A tryptophan, set on a helix among charged side chains, marks the site that this nanobody (VHH) is modelled to recognize on a bacterial IS5 family transposase. All structures here are model-generated, and all effects on binding are predicted from them rather than measured.

Target sequence: MSRPLVPDALWAVVEPLLPPEPPKPKGGRPRLSDRAALTGILFVLQSGIPWEMLPQEMGCGCGMTCWRRLRDWQEAGVWDRLQHALLDRLGRRNAIDFRRAALDSASVAGKKGGAQTGPNPTDRGKPGSKRHVLTDANGIPLAVRLTAANVHDSMMLEELVDAVPPIRQSWGRPRKRPSKLHADKAYDHRRCRRALTRRSIQPRIARRGVESSAGLGRHRWVVERTLAWFGQFRRLAVRYERRADIHAAFLTLASAIIAWRFVLRWFC

Starting nanobody: QLQLVESGGGLVQAGGSLRLSCTASGSLLAAGWFRQGPGKEREFVAVINWSTGRTYYVDSVKGRFTISRDNAKNTLYLQMNSLKSEDTAVYYCAASSSSEPPVDYWGKGTRVTVSS

Folding the sequences together gives this model.
Amino acid sequence: MSRPLVPDALWAVVEPLLPPEPPKPKGGRPRLSDRAALTGILFVLQSGIPWEMLPQEMGCGCGMTCWRRLRDWQEAGVWDRLQHALLDRLGRRNAIDFRRAALDSASVAGKKGGAQTGPNPTDRGKPGSKRHVLTDANGIPLAVRLTAANVHDSMMLEELVDAVPPIRQSWGRPRKRPSKLHADKAYDHRRCRRALTRRSIQPRIARRGVESSAGLGRHRWVVERTLAWFGQFRRLAVRYERRADIHAAFLTLASAIIAWRFVLRWFC
Amino acid sequence: QLQLVESGGGLVQAGGSLRLSCTASGSLLAAGWFRQGPGKEREFVAVINWSTGRTYYVDSVKGRFTISRDNAKNTLYLQMNSLKSEDTAVYYCAASSSSEPPVDYWGKGTRVTVSS
């Protein structure tokens, strides 16, 4: 038996984060409920279907209505706040392991181009984007960012580290800095090591020209596993959106859903 | 839960080849190989994304080892060519299930010995 896309427990987290309903003329039809819109958005994220193919029997209105809600909620910061709220729930239960973080990226084809697309050097120069992910030791995504495919991975380390929100703990002050950060040799730059040490984070960056058969083990596995998990969202298999903010909305929402699935494991 | 059964280990001369297999009992997100040499810590060898086939290898085996999968048999492979004495280890199959959240599973290991 499949779970509903928006179970009551998830809705309880989302509902207080949503902006107030816009005013509308008296006598007009009620707008599609926010929960129905979220259901339609999650269906598109998971299935990868075009918006116009959203099944009417789901009661999610037309795909354009759901697209506009995705856009409006992205502009209002809803997806960022959702991810933060779910990370706080994990942090309060000590389910986030800040001892070691991992940073990596994966390219995605962006057939229609648009903002934050560029030639992908590993795909014959075809237009694409990169999705950069920073995880904890368990693979929970703590921060995600989108760039053009031709942006070198090392350019994003500082931004990703700073993008980790202050996550509540069971006691004490919120935490946003891991003790150590693991990354492959693409990040083997003095600038990257200095950025980490200035933030009191121990660099665990693989070195070029040194055989690194020891020491990177499970941390490489963990980030590759999380990148594989993002690929299970079919809307993220290819970038269909010319607007970078719309693709980023899907990416942030996917990160939140991954965090939500960790919440379910600890409470179910 | 998810069961992983390795096979294919054995004794082989340096420069030789060996193929390891690992059969999984459930749905996979990612699968890979780790190894533990005598007196050493367990180290990462290779990983494959189950749905896309994307692979990553540790530098010491790149060009010599090939990870692959057979979706119909739910089986992971490691083709090891140009074996060196330093490849001597117990090789462990590892997998993350597609369950929520992914949980890592480990096989019992298969021994590979490379004689000079």
């Amino acid at each position: 038996m499949s779970r509903p896309l928006v179970p009551d427990a998830l809705w309880a987290v989302v509902e207080p984060l949503l902006p107030p309903e816009p005013p509308k003329p008296k006598g007009g039809r009620p707008r599609l409920s926010d929960r129905a819109a979220l259901t339609g958005i999650l269906f598109v994220l998971q299935s990868g279907i075009p918006w116009e193919m959203l099944p009417q029997e789901m009661g999610c209105g037309c795909g354009m209505t759901c697209w506009r809600r995705l856009r409006d909620w992205q502009e209002a910061g809803v997806w960022d706040r959702l991810q933060h709220a779910l990370l706080d729930r994990l942090g309060r239960r000590n389910a986030i392991d800040f001892r070691r973080a991992a940073l990596d990226s994966a390219s995605v084809a962006g057939k229609k181009g648009g903002a934050q697309t560029g030639p992908n050097p590993t795909d014959r120069g075809k237009p694409g984007s990169k999705r950069h992910v920073l995880t904890d030791a368990n693979g929970i995504p703590l921060a995600v960012r989108l760039t053009a495919a031709n942006v070198h991975d090392s350019m994003m380390l500082e931004e990703l580290v700073d993008a980790v929100p202050p996550i509540r703990q069971s006691w004490g002050r919120p935490r946003k800095r891991p003790s150590k950060l693991h990354a492959d040799k693409a990040y083997d730059h003095r600038r990257c090591r200095r950025a980490l040490t200035r933030r009191s984070i121990q660099p665990r960056i693989a070195r070029r020209g040194v055989e690194s058969s020891a020491g990177l083990g499970r941390h490489r596995w963990v980030v590759e596993r999380t990148l594989a998990w993002f690929g299970q969202f079919r809307r993220l298999a290819v970038r269909y959106e010319r607007r970078a903010d719309i693709h980023a909305a899907f990416l942030t929402l996917a990160s939140a859903i991954i965090a939500w699935r960790f919440v379910l494991r600890w409470f179910c | 839960q998810l069961q992983l059964v390795e096979s294919g280990g054995g004794l082989v001369q340096a420069g030789g080849s060996l193929r390891l297999s690992c059969t999984a009992s459930g749905s996979l997100l990612a699968a890979g190989w780790f190894r533990q040499g005598p007196g050493k810590e367990r180290e990462f060898v290779a990983v494959i994304n189950w749905s896309t086939g994307r692979t990553y290898y540790v530098d010491s085996v790149k060009g010599r080892f090939t990870i692959s999968r057979d979706n119909a048999k739910n089986t992971l492979y490691l083709q090891m060519n140009s074996l060196k004495s330093e490849d001597t280890a117990v090789y462990y199959c590892a997998a993350s299930s597609s369950s929520e959240p992914p949980v890592d599973y480990w096989g019992k290991g298969t021994r590979v010995t490379v004689s000079s």

Initially, binder Phe34, Val47, Ala94 and Asp104 surround that tryptophan, target Trp221. Each step modifies the running best, and its substitutions carry forward only if the design improves.

## Step 1: Positions 54, 94 and 96

R54K/A94M/S96V alters binder Arg54, which forms a salt bridge with target Glu224, and Ala94 and Ser96, which rest against target Trp221 and Arg225, respectively. Predicted affinity is much lower, and no reliable binding mode emerges. Methionine may crowd the tryptophan, though the three effects cannot be separated.

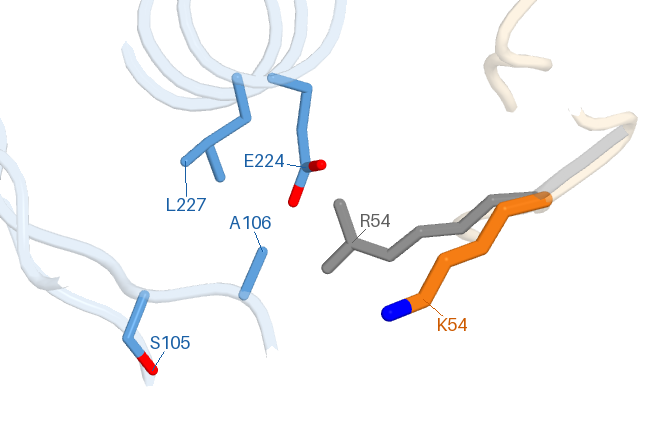
R54K overlaid on the earlier pose near target Glu224, with the old side chain gray, the new one orange and target residues blue. The close-ups each come from a single predicted structure, whose polar contacts are dashed; the text goes by what most predictions agree on, which may be fewer bonds.

## Step 2: Relocating aspartate

In S96D/P102D/D104G, all three original residues touch target Arg225, Asp104 through a salt bridge. Binder Pro102 also meets target Trp229, and Asp104 hydrogen-bonds to target Trp221. The combination is predicted to be strongly deleterious, leaving the nanobody's placement uncertain. Glycine removes a carboxylate serving two partners, for which the new aspartates apparently cannot compensate.

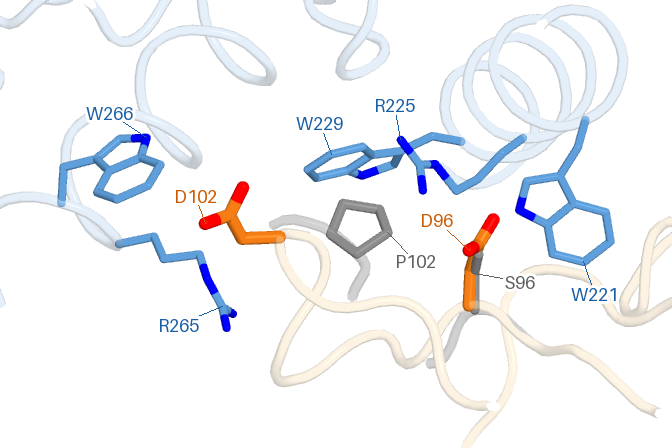
S96D and P102D on the earlier pose, with target Trp221, Arg225 and Trp229.

## Step 3: Positions 49 and 102

N49Y/P102I replaces binder Asn49, which touches target Ala228, and the proline against target Arg225 and Trp229. Predicted affinity decreases sharply. There is no dependable complex to inspect, but tyrosine may be too bulky, or isoleucine may suit the loop poorly.

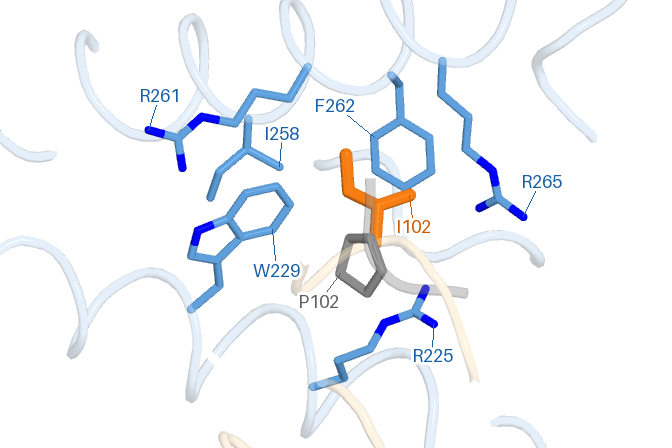
P102I among target Arg225, Trp229, Phe262 and Arg265.

## Step 4: Exchanging polarity

L29Q/N49V changes two binder neighbors of target Ala228, of which Leu29 also reaches target Trp229 and Gln232. The pair is predicted to diminish binding greatly and yields no convincing pose. A polar amide is plausibly a poor replacement for leucine on this largely nonpolar patch.

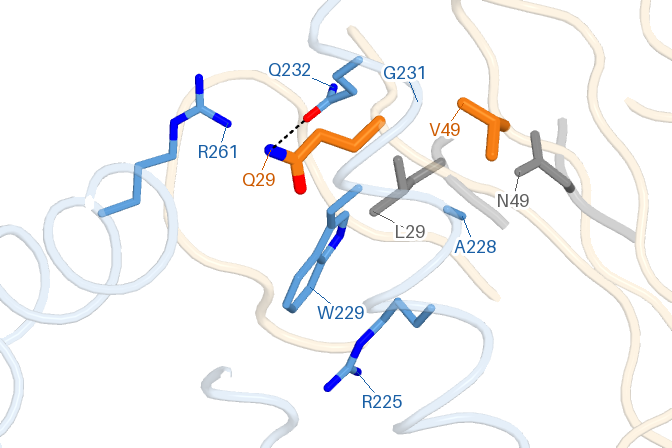
L29Q/N49V near target Ala228, Trp229 and Gln232.

## Step 5: Positions 98 and 102

S98A/P102D replaces binder Ser98, which has no consistent partner, and Pro102, still against target Arg225 and Trp229. Predicted affinity is higher, making this the running best.

Binder Asp102 lies against target Trp229 and Phe262 and engages target Arg265 through a salt bridge and a backbone hydrogen bond, while Ala98 only grazes target Gln232. Binder Arg54 and Glu100 lose their salt bridges. An acid probably suits this arginine-rich region, although neither substitution is tested alone and P102D did not rescue step 2.

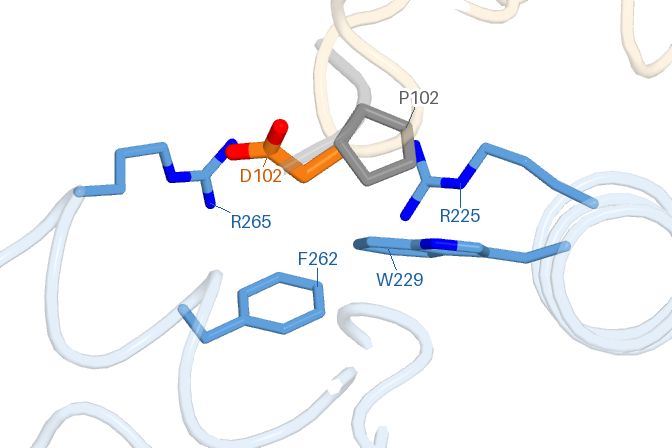
P102D with target Arg225, Trp229, Phe262 and Arg265.

## Step 6: Branched side chains

V47I/D104V changes binder Val47, beside target Trp221 and Glu224, and Asp104, which now pairs with target Arg218 and Arg225 while hydrogen-bonding to Trp221. Predicted affinity is far lower. Ile47 keeps the same neighbors, but Val104 retains only nonpolar contact with the tryptophan. Losing the carboxylate's polar interactions is the likeliest cost.

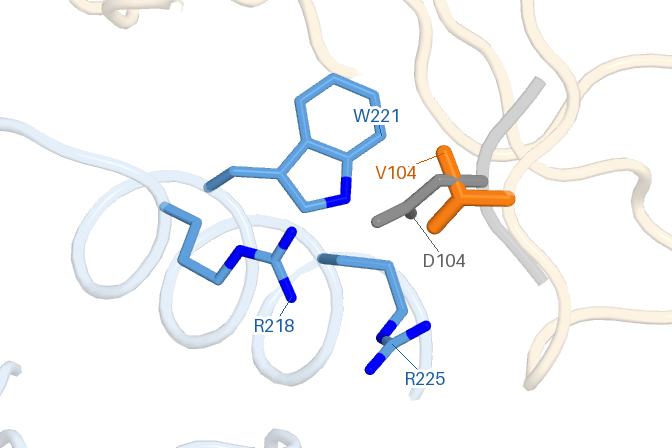
D104V beside target Arg218, Trp221 and Arg225.

## Step 7: Introducing two charges

Y56R/P101D replaces binder Tyr56, against target Asp184 and Arg220, and Pro101, which touches target Trp229 and Arg261 and makes a backbone hydrogen bond to target Arg225. The change is predicted to be highly deleterious, and the nanobody finds no well-defined position. One possible cause is the cost of burying a charge where proline met the tryptophan.

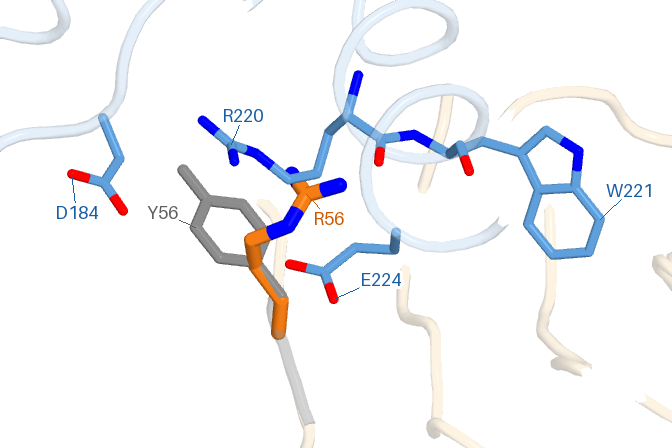
Y56R on the earlier pose, near target Asp184, Arg220 and Glu224.

## Step 8: Two tryptophans

L29W/S96W enlarges binder Leu29, on target Ala228, Trp229 and Gln232, and Ser96, on target Arg225. Predicted affinity decreases substantially. The nanobody adopts a different pose, with both new rings against target Trp221 and position 29 no longer reaching Trp229 or Gln232. The original arrangement probably cannot accommodate so much bulk.

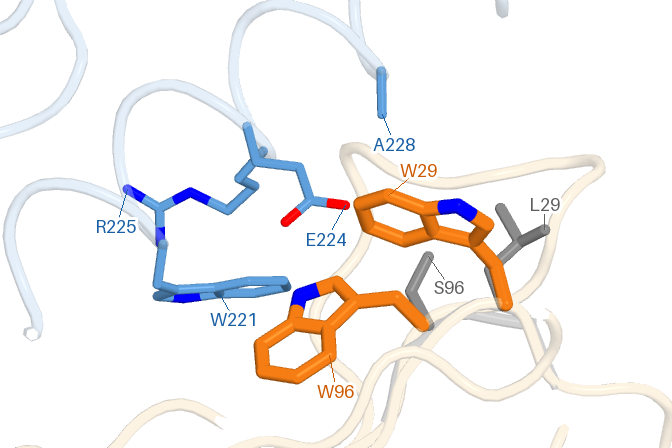
L29W/S96W near target Trp221 and Arg225, with the old binder laid onto the new pose.

## Step 9: Positions 95, 101 and 104

A95F/P101V/D104Q alters an alanine that grazes target Trp221, the proline on target Trp229 and Arg261, and the aspartate paired with target Arg218 and Arg225. These substitutions are predicted to diminish binding severely, and no trustworthy pose results. Glutamine cannot form salt bridges, so lost charge may again contribute.

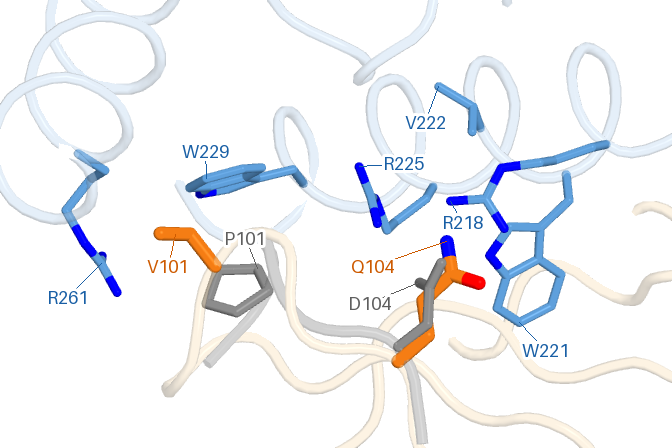
P101V and D104Q on the earlier pose, with target Arg218, Trp221, Arg225 and Trp229.

## Step 10: Adjacent alanines

A30G/A31M changes binder Ala30, which sits against target Trp221, and Ala31, which only brushes it. Predicted affinity is much lower. Neither replacement makes more than glancing contact with the ring, and binder Asp59 loses its salt bridge to target Lys185. Glycine may sacrifice packing and loosen the loop, with methionine offering little in return.

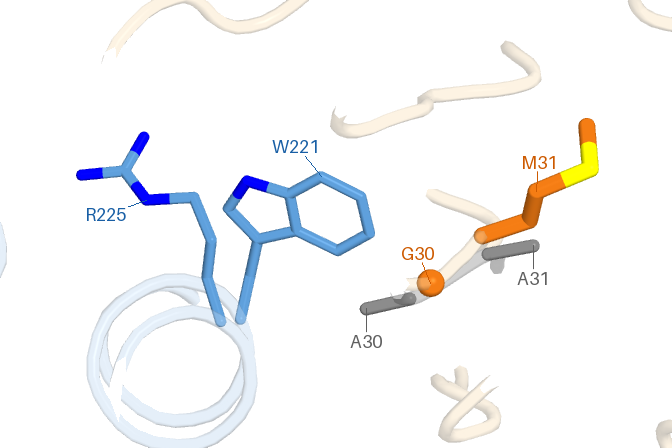
A30G/A31M beside target Trp221 and Arg225.

## Step 11: Positions 30 and 54

A30L/R54K replaces the same Ala30 on target Trp221, together with binder Arg54, now only skimming target Ser105 and Ala106. Predicted affinity increases greatly, and both substitutions join the running best.

Binder Leu30 spans target Trp221, Glu224 and Arg225, whereas Lys54 has no persistent partner. Leucine can cover both the ring and the aliphatic stems of charged residues, a plausible source of the gain, though its effect is not isolated.

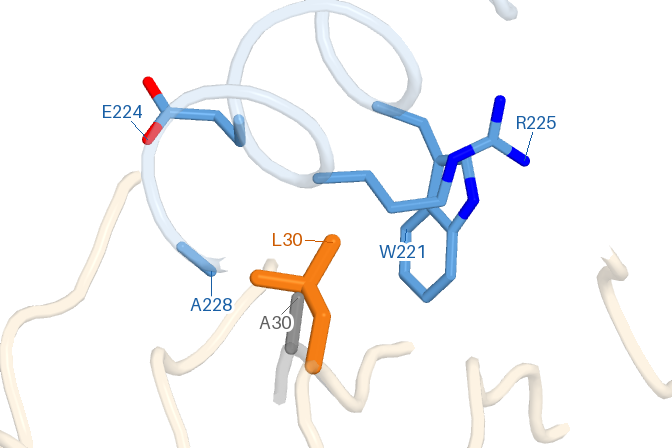
A30L with target Trp221, Glu224 and Arg225.

## Step 12: Positions 96 and 104

S96Y/D104I replaces the serine on target Arg225 and the aspartate that engages target Arg218, Trp221 and Arg225. The pair is predicted to be deleterious. Both new side chains touch Trp221, and Tyr96 also meets Arg225, but the aspartate's salt bridges and hydrogen bond disappear. Extra packing seems insufficient to replace them.

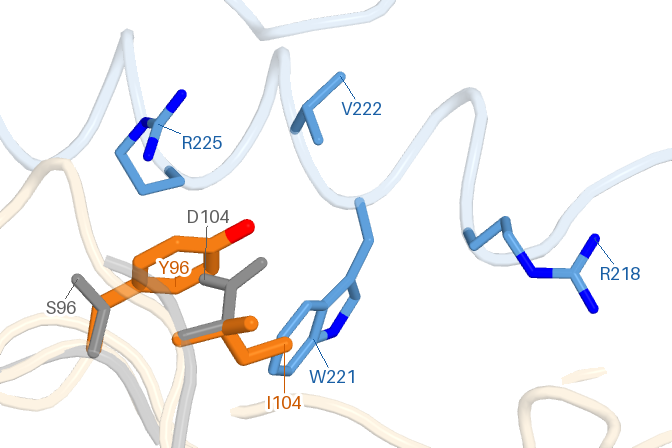
S96Y/D104I near target Arg218, Trp221 and Arg225.

## Step 13: Positions 56, 101 and 104

Y56R/P101F/D104E changes binder Tyr56, on target Arg220, Pro101, on target Trp229 and hydrogen-bonded through the backbone to Arg225, and the same aspartate. The combination is predicted to boost binding and becomes the running best.

Binder Arg56 forms salt bridges with the target's Asp104, Asp184 and Glu224, despite the like charge of Arg220 nearby. Phe101 fits against target Trp229, Ile258, Arg261 and Phe262. Glu104 preserves the bonds to target Trp221 and Arg225, though not Arg218. Charge pairing and nonpolar burial may both help. Since Y56R also appeared in step 7, the opposite outcomes probably reflect the substitutions accompanying it.

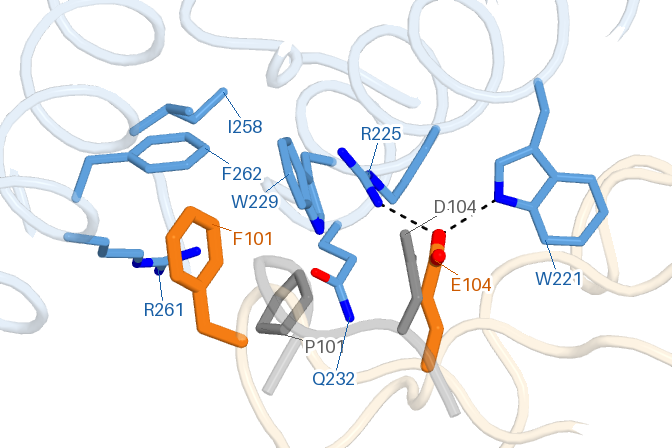
P101F and D104E with target Trp221, Arg225, Trp229, Ile258 and Phe262.

## Step 14: Positions 96 and 98

S96K/A98N replaces binder Ser96, against target Arg225, and Ala98, which now makes a backbone hydrogen bond to target Gln232. Predicted affinity decreases steeply, with no credible docking arrangement. Lysine may repel or crowd the arginine.

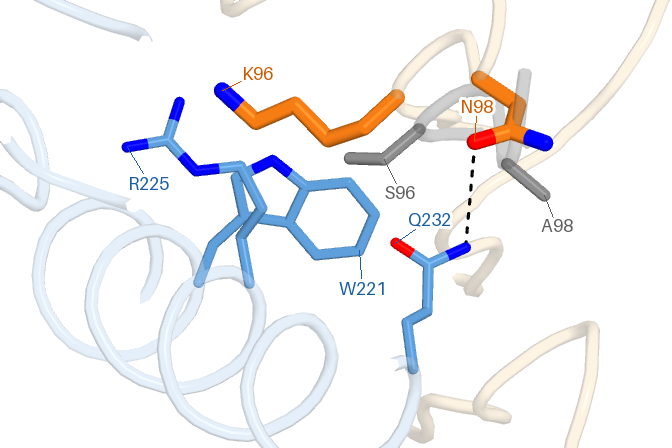
S96K/A98N near target Trp221, Arg225 and Gln232.

## Step 15: Positions 30 and 47

L30F/V47K alters two binder residues on target Trp221, with Leu30 also touching target Glu224 and Arg225. Predicted affinity is far lower, and the pose is unresolved. Phenylalanine may overfill the space, or lysine may bury a charge beside the ring.

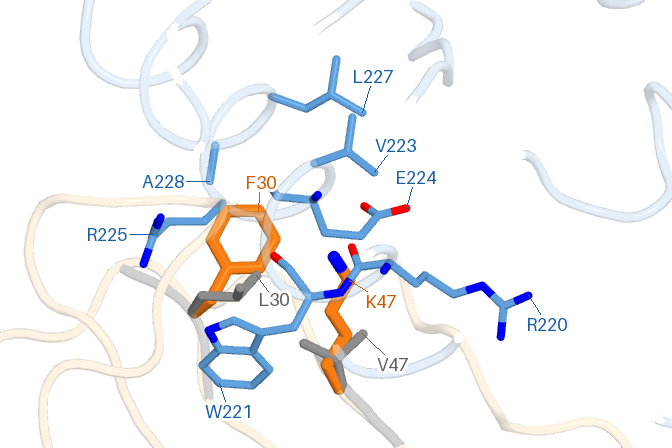
L30F/V47K on the earlier pose, with target Trp221, Glu224 and Arg225.

## What the target favors

The best design comes from step 13 and carries A30L/R54K/Y56R/S98A/P101F/P102D/D104E. Its interface is modelled with confidence, and its predicted affinity is far higher than that of the starting nanobody.

Final nanobody: QLQLVESGGGLVQAGGSLRLSCTASGSLLLAGWFRQGPGKEREFVAVINWSTGKTRYVDSVKGRFTISRDNAKNTLYLQMNSLKSEDTAVYYCAASSASEFDVEYWGKGTRVTVSS

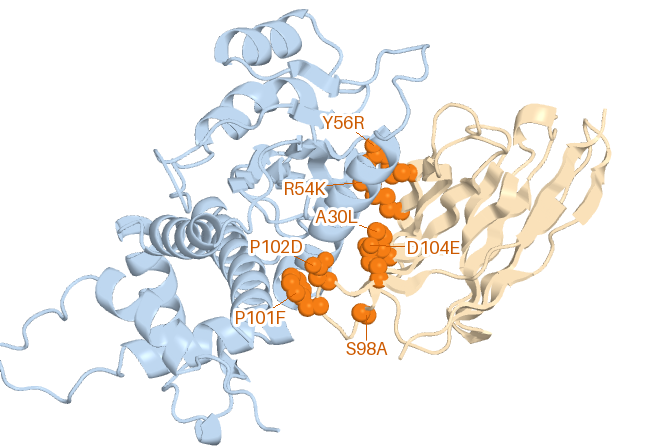
The final complex, with the target pale blue, the binder pale orange and substituted side chains as orange spheres.

The predictions favor nonpolar cover for two target tryptophans. Binder Leu30, Phe34, Val47 and Ala94 enclose Trp221, while binder Leu29 and Phe101 cover Trp229 and its neighbors. Around them, charges should complement the target: acids at binder positions 102 and 104 for target Arg265 and Arg225, binder Arg56 for the acidic cluster around target Glu224, which Lys54 also reaches in the final model, and binder Asp59 for target Lys185.

Because every step combines substitutions, the cautions are inferences. The predictions disfavor removing the acid at binder position 104, enlarging Ser96, reducing position 30 to glycine, and placing polar or charged groups at 29, 47 or 101. Bulk appears useful only where there is room, as with leucine at 30 and phenylalanine at 101.